A phenylalanine sits on one of the strands of our target, the BFN domain-containing protein from unclassified Halobacteriales. The site around it includes a loop carrying a proline and a glutamate, an acidic stretch with a second phenylalanine, and a turn with a serine at its tip. Facing these is a 67-residue minibinder with three helices.

Target sequence: MGASIDAVRVAGTPEGPVPVVVLGVEDEDDVVPIFIGFDEAASIARGLEAAPSPRPFTHDLTLDIVEELGGRVDRVVVAAIEDSTYIADLHLDTPRDGIVVDARPSDSLALAARTSAPVEVTEAVFESGREPADEFADLERLREIESLPDA

Starting binder: MSYVEKMREKHLKYLDILEKRGDKKYDKYKKYFDKLIEKAYQEKSSKKVKKKLYIFYIFLKQKVINQ

In silico complex, binder last:
């Protein structure tokens, strides 16, 4: 199912404020929210804003390495739950062939945000993770600026 | 059954799973839940309290299903 990174927001939880990446799904009113860490959320948010940073994220270095090897990010699929954790398939085009790398959704989405690569979710992920979009729409957006607590 | 009562049952289902698994966070989540559900009973018409209850439910669901 075609998807997009609609927002990175912050929710109040027993752990304190926790970032949530909100995935919109094509032709669906429901979204897939995924709770992630602050460092991961900051990287996704920076990629979406295309904002330059004096300190590159690991995801910037990762893309530089992929590009120097002649590759590119083809697409990201949030594919399954393994050991009660979402996983993503990171599809890369390389000079030899297409390859698929198992990755955390947060890392794959950070790369997709920087490259505008297509994002997908499987039907299984959507059915298990779908939530009403309006429950997340009024949560405060994660700002990449220093208002965030340090990890 | 009221909205708050339905949400209480949904939360307790996932909290029970975490307890049976021996999840180290169970005591913290149970304390947070107990305070939140008490406030939800006192403020049944509050959209703010209902939103917090729903968000915590999704957080619990993700902890149970995804961990």
């Amino acid at each position: 199912m075609g998807a997009s990174i609609d927002a990175v927001r912050v929710a109040g939880t027993p752990e304190g404020p926790v970032p949530v990446v909100v995935l919109g799904v094509e032709d669906e009113d429901d979204v897939v929210p995924i709770f992630i860490g602050f460092d991961e959320a900051a990287s996704i948010a920076r990629g979406l804003e295309a904002a330059p940073s004096p300190r590159p994220f690991t995801h910037d270095l990762t893309l530089d390495i992929v590009e120097e090897l002649g590759g590119r990010v083809d697409r990201v699929v949030v594919a399954a739950i393994e050991d009660s954790t979402y996983i993503a398939d990171l599809h890369l085009d390389t000079p030899r062939d297409g390859i698929v790398v198992d990755a955390r959704p947060s890392d794959s989405l950070a790369l997709a945000a920087r490259t505008s690569a297509p994002v997908e979710v499987t039907e299984a992920v959507f059915e298990s993770g779908r939530e009403p979009a309006d429950e997340f729409a009024d949560l405060e957006r994660l700002r990449e600026i220093e208002s965030l607590p340090d990890a | 059954m009221s909205y708050v009562e339905k949400m209480r049952e949904k939360h307790l289902k996932y909290l029970d799973i975490l307890e049976k698994r021996g999840d180290k966070k169970y005591d913290k989540y149970k304390k947070y839940f107990d305070k939140l559900i008490e406030k939800a009973y006192q403020e049944k018409s509050s959209k703010k309290v209902k939103k917090k209850l729903y968000i915590f439910y999704i957080f619990l669901k993700q902890k149970v299903i995804n961990q």

All structures and outcomes here are model predictions, and experiments might show something different. Each trial mutates the running best, initially the starting binder, and is compared with it.

## Trial 1: Position 32

Problem: If the binder carries leucine in place of Tyr32, does its predicted binding get stronger?

Solution: No, it is predicted to weaken. Tyr32, on the binder's second helix, rests against the target's Thr13 and Pro14. With leucine, the binder cannot be placed reliably, so its new contacts are unknown. Aromatic rings stack well on proline, and leucine probably cannot supply that flat face. Tyr32 stays.

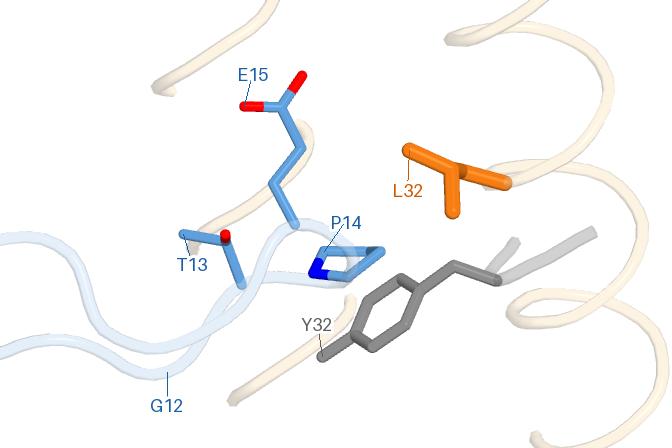
Leucine in place of Tyr32 near target Thr13 and Pro14, with the old side chain gray, the new one orange and target residues blue. Each close-up shows one of several predicted models, with close polar atoms joined by dashes; the description keeps to bonds found in a majority of the models.

## Trial 2: Positions 28 and 29

Problem: Do serine in place of Lys28 and aspartate in place of Tyr29 leave predicted binding better or worse?

Solution: Much worse, by prediction. Both original residues touch the target's Pro14, and both engage its Glu15, lysine through a salt bridge and tyrosine through a hydrogen bond. The mutant has no dependable bound position. Shorter side chains and a negative charge beside Glu15 are plausible causes, though their shares cannot be separated. Neither mutation is kept.

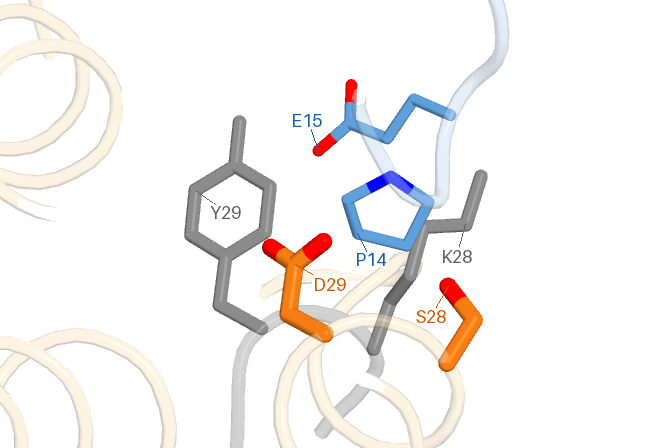
Serine in place of Lys28 and aspartate in place of Tyr29, near target Pro14 and Glu15.

## Trial 3: Positions 58 and 65

Problem: Do aspartate in place of Ile58 and valine in place of Ile65 sacrifice predicted binding strength?

Solution: Yes, the predicted loss is large. On the binder's third helix, Ile58 lies against the target's Glu131, while Ile65 meets its Ile81 and makes a backbone hydrogen bond to Ser84. How the mutant sits is uncertain. Aspartate may repel Glu131, but the shorter valine could also contribute. Both are dropped.

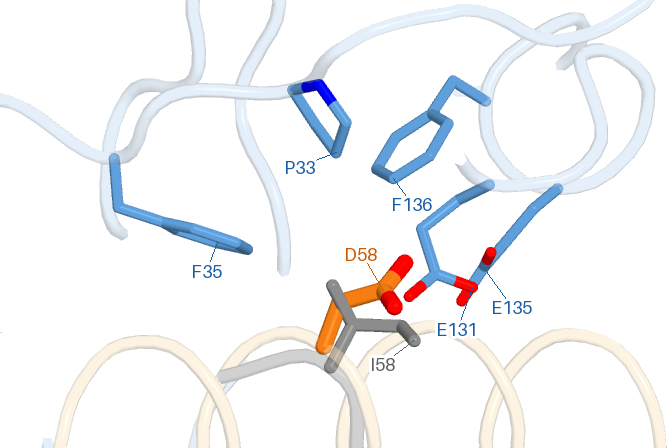
Aspartate in place of Ile58, near target Phe35, Glu131 and Phe136.

## Trial 4: Position 62

Problem: Is predicted binding lost with lysine in place of Gln62?

Solution: Yes, it is expected to decline. Gln62 lies against the target's Phe35 and hydrogen-bonds to its backbone, whereas the lysine variant yields no trustworthy arrangement. A neutral amide can both donate and accept hydrogen bonds, which likely suits a strand edge better than a charged amine does. Gln62 remains.

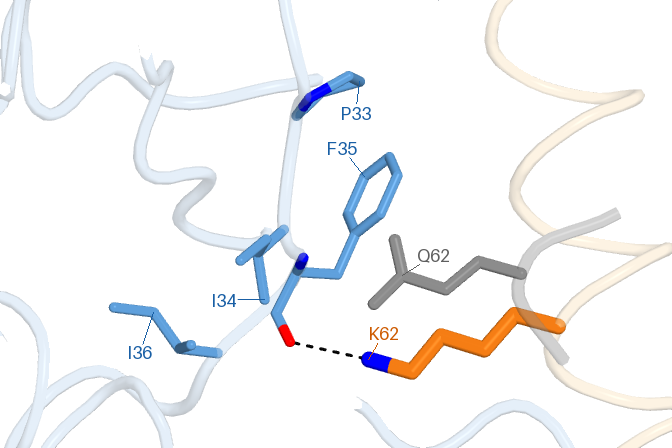
Lysine in place of Gln62, near target Pro33, Ile34 and Phe35.

## Trial 5: Position 58

Problem: With valine in place of Ile58, does predicted binding get stronger?

Solution: Yes, it is predicted to get much stronger. Isoleucine leans on the target's Glu131, and valine keeps that contact while also meeting Phe35 and Phe136. The binder's Tyr54 settles against Glu131 too, although its Lys51 loses a hydrogen bond to the Glu135 backbone. Removing one carbon may let the helix seat more snugly. This becomes the running best.

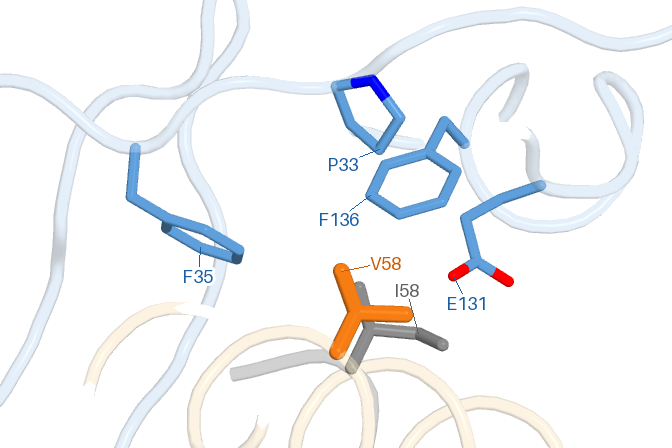
Valine in place of Ile58, among target Phe35, Glu131 and Phe136.

## Trial 6: Position 59

Problem: Does tyrosine in place of Phe59 leave predicted binding better or worse than the running best?

Solution: Neither; computed binding looks about equal. Phe59 covers the target's Thr13, Pro14, Glu15 and Phe35. Tyrosine keeps Thr13 and Phe35, reaches Val18 and hydrogen-bonds to Glu15, but gives up packing against Pro14 and Glu15. The gains and losses seem to cancel, and Phe59 stays.

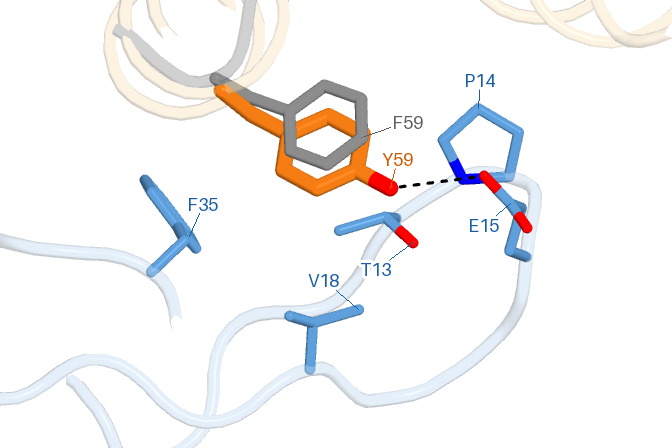
Tyrosine in place of Phe59, with target Thr13, Pro14, Glu15, Val18 and Phe35.

## Trial 7: Positions 54 and 59

Problem: Do glutamine in place of Tyr54 and methionine in place of Phe59 sacrifice predicted strength?

Solution: Yes, the model predicts a steep drop. Tyr54 hydrogen-bonds to the target's Glu131 and spreads across Glu131, Pro132 and Glu135, of which glutamine retains only Glu135. Methionine keeps most of Phe59's partners but loses Glu15. Broad, rigid rings probably cover these surfaces better than flexible chains, though neither mutation can be blamed alone. Both are discarded.

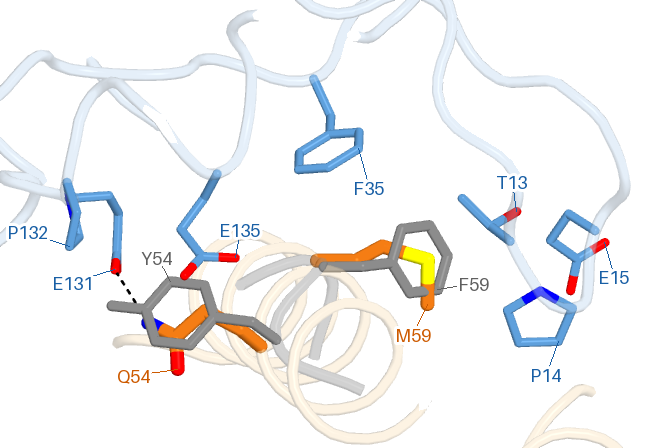
Glutamine in place of Tyr54 and methionine in place of Phe59, with target Pro14, Glu15, Phe35, Glu131 and Glu135.

## Trial 8: Positions 56 and 57

Problem: Is predicted binding lost with leucine in place of Phe56 and lysine in place of Tyr57?

Solution: No, it is predicted to improve. Leucine touches the target's Pro14 as phenylalanine did, and lysine, like tyrosine, only grazes Glu131. The binder's Lys51 regains its hydrogen bond to the Glu135 backbone, while its Gln62 trades a backbone hydrogen bond with Pro33 for contact with Ile34. Added positive charge may suit this acidic region, but the contacts do not single out either mutation. Both join the running best.

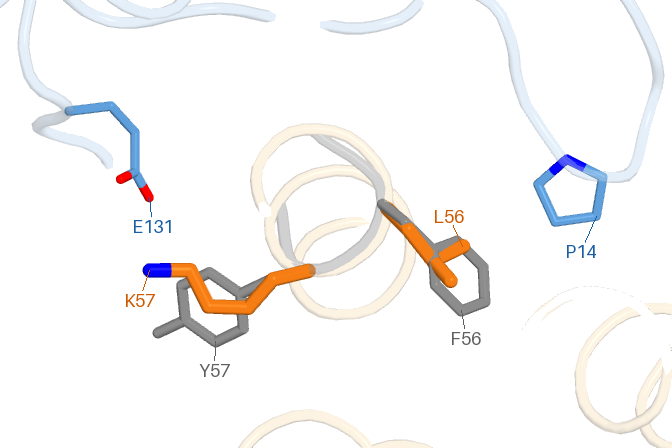
Leucine in place of Phe56 and lysine in place of Tyr57, with target Pro14 and Glu131.

## Trial 9: Positions 9 and 65

Problem: If the binder carries isoleucine in place of Glu9 and methionine in place of Ile65, does predicted binding strengthen?

Solution: No, it is expected to stay about the same. Position 9, on the first helix, makes no lasting target contact either way. Methionine keeps Ile65's contacts with the target's Ile81 and Ser84 and reaches Tyr86, but loses a backbone hydrogen bond with Thr85. Neither mutation is adopted.

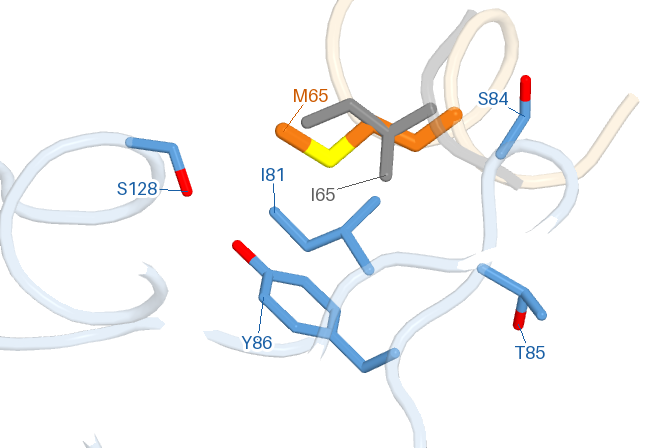
Methionine in place of Ile65, with target Ile81, Ser84, Thr85 and Tyr86.

## Trial 10: Positions 8 and 65

Problem: Do glutamate in place of Arg8 and methionine in place of Ile65 make predicted binding better or worse?

Solution: Neither; the predictions are about level. The charge reversal at position 8 lies outside the interface. Methionine here leaves the target's Ile81 for Tyr86 and Ser128, losing the Thr85 bond while the backbone still pairs with Ser84. That pairing may matter more than where the side chain lands. The running best is unchanged.

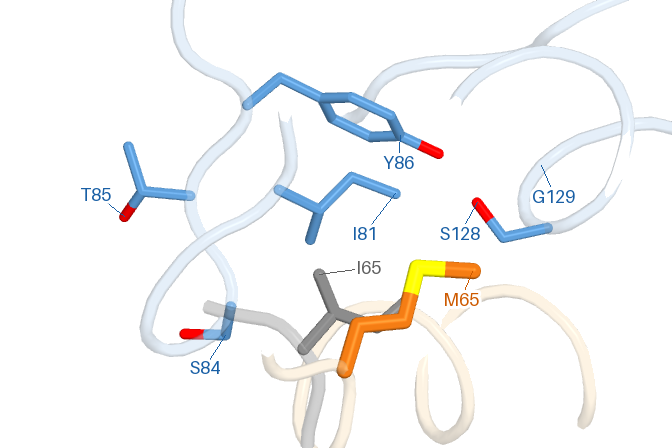
Methionine in place of Ile65, with target Ser84, Tyr86 and Ser128.

## Trial 11: Position 65

Problem: Does methionine in place of Ile65, on its own, sacrifice predicted strength?

Solution: No, modelled strength is preserved. Methionine holds isoleucine's contacts with the target's Ile81, Ser84 and Thr85 and adds Tyr86, while the binder's Lys51 loses its bond to the Glu135 backbone. Either hydrophobic side chain apparently serves, and Ile65 stays.

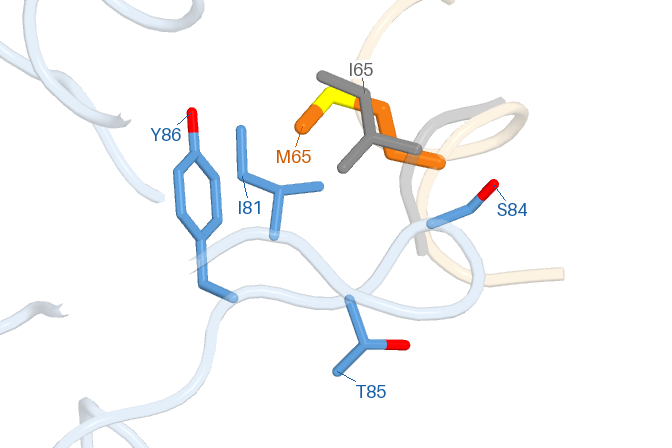
Methionine in place of Ile65, beside target Ile81, Ser84, Thr85 and Tyr86.

## Trial 12: Position 28

Problem: Is predicted binding lost with leucine in place of Lys28?

Solution: No, it is predicted to hold steady. In the running best, Lys28 only brushes the target's Pro14 and Glu15, so there is probably little to lose. Leucine settles against Pro14 with no evident benefit and is not carried forward.

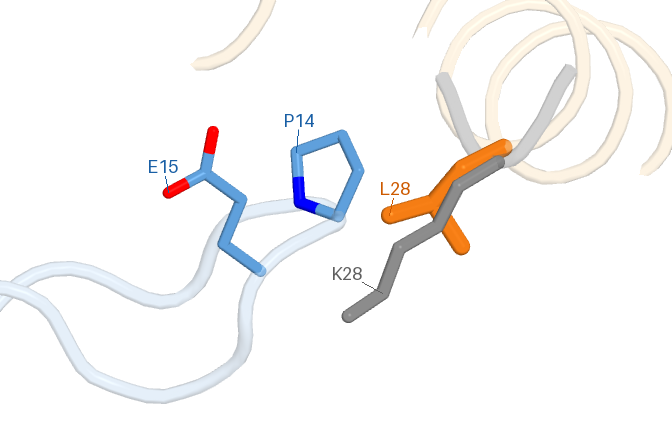
Leucine in place of Lys28, near target Pro14 and Glu15.

## Trial 13: Positions 28 and 58

Problem: With serine in place of Lys28 and isoleucine in place of Val58, does predicted binding get stronger?

Solution: No, it is predicted to weaken sharply. Serine loses lysine's faint touch on the target loop. Isoleucine meets the target's Phe35, Glu131 and Phe136 just as valine does, but the binder's Tyr54 no longer packs against Glu131 or Pro132. Given trial 5, the extra bulk at position 58 is the likelier cause, although serine may contribute. Both are rejected.

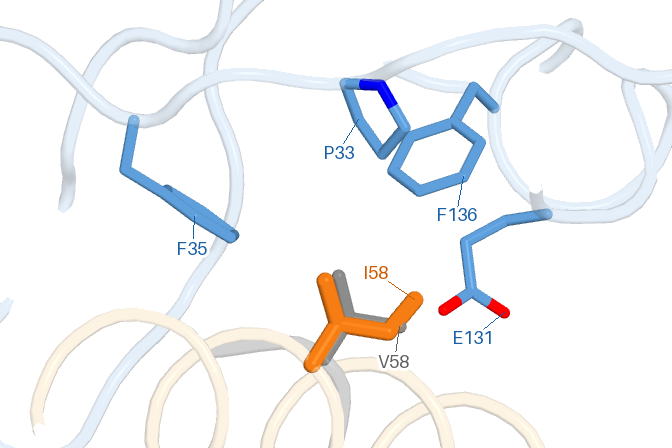
Isoleucine in place of Val58, among target Phe35, Glu131 and Phe136.

## Trial 14: Positions 6 and 65

Problem: Do isoleucine in place of Lys6 and methionine in place of Ile65 leave predicted binding better or worse?

Solution: Neither; computed binding is about equal. Position 6 has no stable target partner before or after. Methionine touches the target's Ile81 and Tyr86, losing the Thr85 bond and some contact with Ser84. Backbone pairing with Ser84 again survives, which may explain the tolerance. Neither mutation is kept.

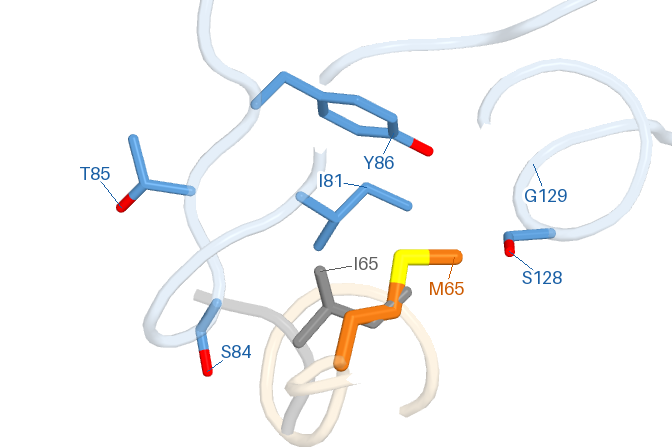
Methionine in place of Ile65, near target Ile81, Ser84 and Tyr86.

## Trial 15: Position 55

Problem: Does leucine in place of Ile55 sacrifice predicted binding strength?

Solution: Yes, predicted strength falls. Ile55 rests on the target's Phe136, and leucine extends to Leu139 as well. However, the binder's Tyr54 loses its packing against Glu131 and Pro132. The differently branched side chain seems to gain a contact at its neighbour's expense, so Ile55 stays.

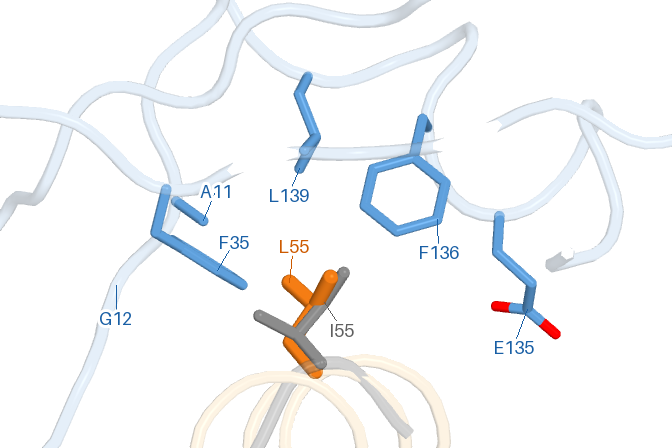
Leucine in place of Ile55, with target Phe136 and Leu139.

## Trial 16: Position 42

Problem: Is predicted binding lost with lysine in place of Gln42?

Solution: No, it is expected to be preserved. Neither side chain engages the target from this part of the second helix, so the added charge presumably has no partner. Gln42 remains.

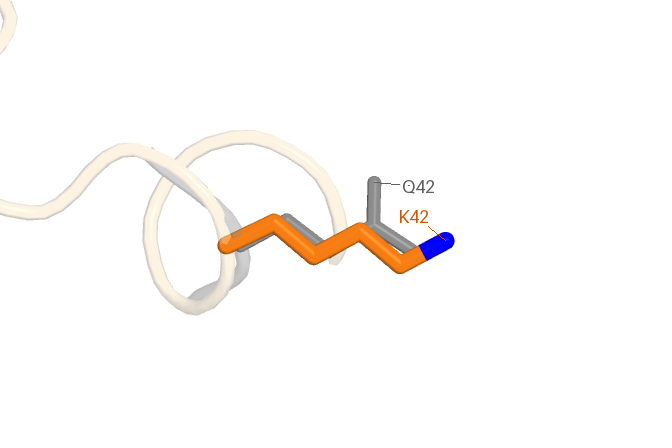
Lysine in place of Gln42, with no target residue close enough to draw.

## Trial 17: Position 63

Problem: If the binder carries arginine in place of Lys63, does predicted binding get stronger?

Solution: No, the prediction is about the same. Lys63 forms a salt bridge with the target's Glu15 that arginine does not maintain, and the binder's Phe59 also slips off Glu15. Its Lys28 picks up a salt bridge to that glutamate, which may compensate. Lys63 is retained.

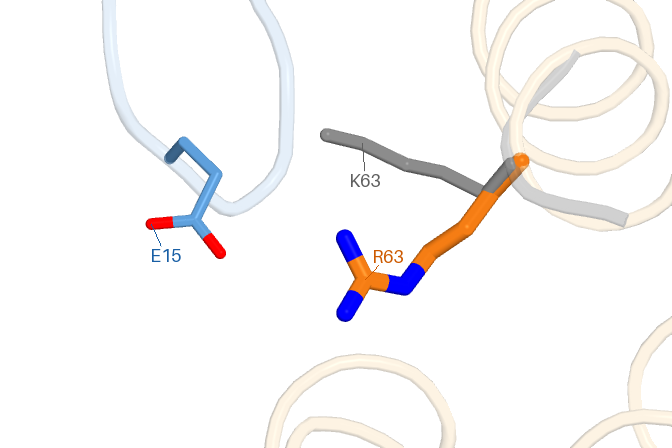
Arginine in place of Lys63, near target Glu15.

## Trial 18: Position 38

Problem: Does asparagine in place of Glu38 leave predicted binding better or worse?

Solution: Neither; modelled binding looks about equal. This second-helix position has no steady partner on the target in either form. The binder's Lys51 loses its hydrogen bond to the Glu135 backbone, apparently at little cost. Glu38 stays.

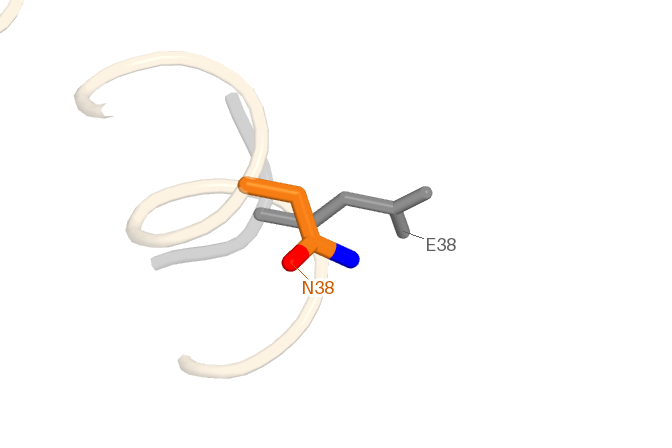
Asparagine in place of Glu38, with no target residue near enough to show.

## Trial 19: Position 55

Problem: Does phenylalanine in place of Ile55 sacrifice predicted strength?

Solution: Yes, the predicted loss is large. The ring keeps isoleucine's contact with the target's Phe136 and adds Ala11 and Leu139. Yet the binder's Tyr54 exchanges packing on Glu131 for Phe136, and its Lys51 loses both a hydrogen bond to the Asp134 backbone and packing against Glu135. As with leucine, reaching farther seems to unsettle neighbouring contacts. The mutation is dropped.

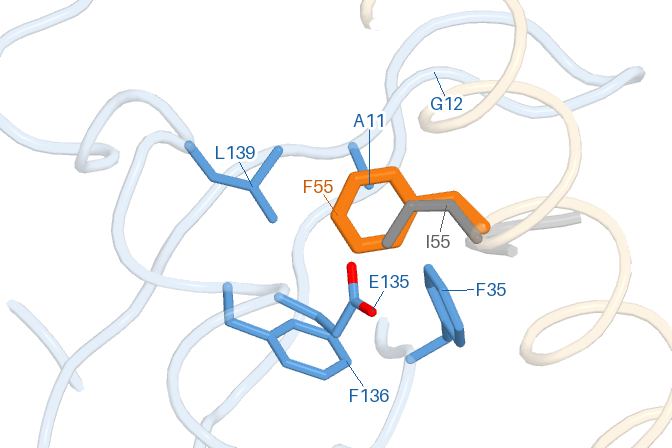
Phenylalanine in place of Ile55, with target Ala11, Glu135, Phe136 and Leu139.

## What this target wants

The best design overall carries leucine in place of Phe56, lysine in place of Tyr57 and valine in place of Ile58. It is predicted to bind far better than the starting binder, with a confidently modelled interface.

Final binder: MSYVEKMREKHLKYLDILEKRGDKKYDKYKKYFDKLIEKAYQEKSSKKVKKKLYILKVFLKQKVINQ

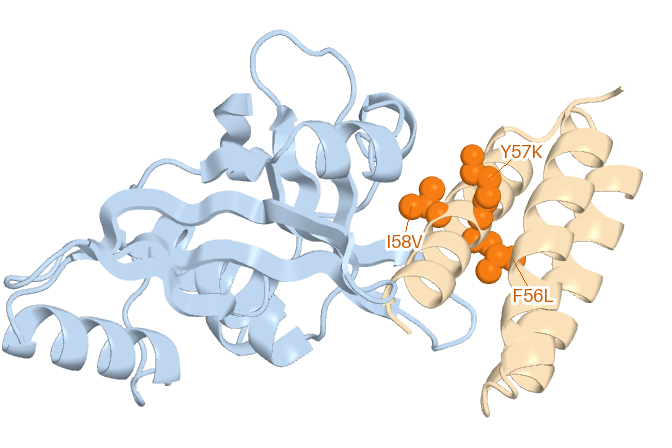
The final complex, with the target pale blue, the binder pale orange and side chains that differ from the start as orange spheres.

At the centre, the predictions favor compact, branched hydrophobic residues on the binder: Val58 against the target's Phe35 and Phe136, and Ile55 against Phe136. Around them they favor aromatic rings, with Tyr54 along the target's Glu131 and Pro132, Tyr29 and Tyr32 over its Pro14 loop, and phenylalanine or tyrosine at binder position 59. Leu56 and Lys57 are favored as a pair.

Polar contacts complete the modelled interface. The binder's Gln62 offers a neutral amide to the Phe35 backbone, and its lysines meet the target's Glu15, Glu131 and Asp138. Its tail pairs with the Ser84 backbone, with either isoleucine or methionine at position 65.

The predictions argue against leucine at binder position 32, lysine at 62, and extra bulk or altered branching at 55 and 58. Acidic residues facing Glu15 or Glu131 also look risky, though they were only tried alongside other mutations. Above all, the predictions favor a fit that leaves neighbouring contacts intact, especially those of Tyr54, over a side chain that simply touches more of the target.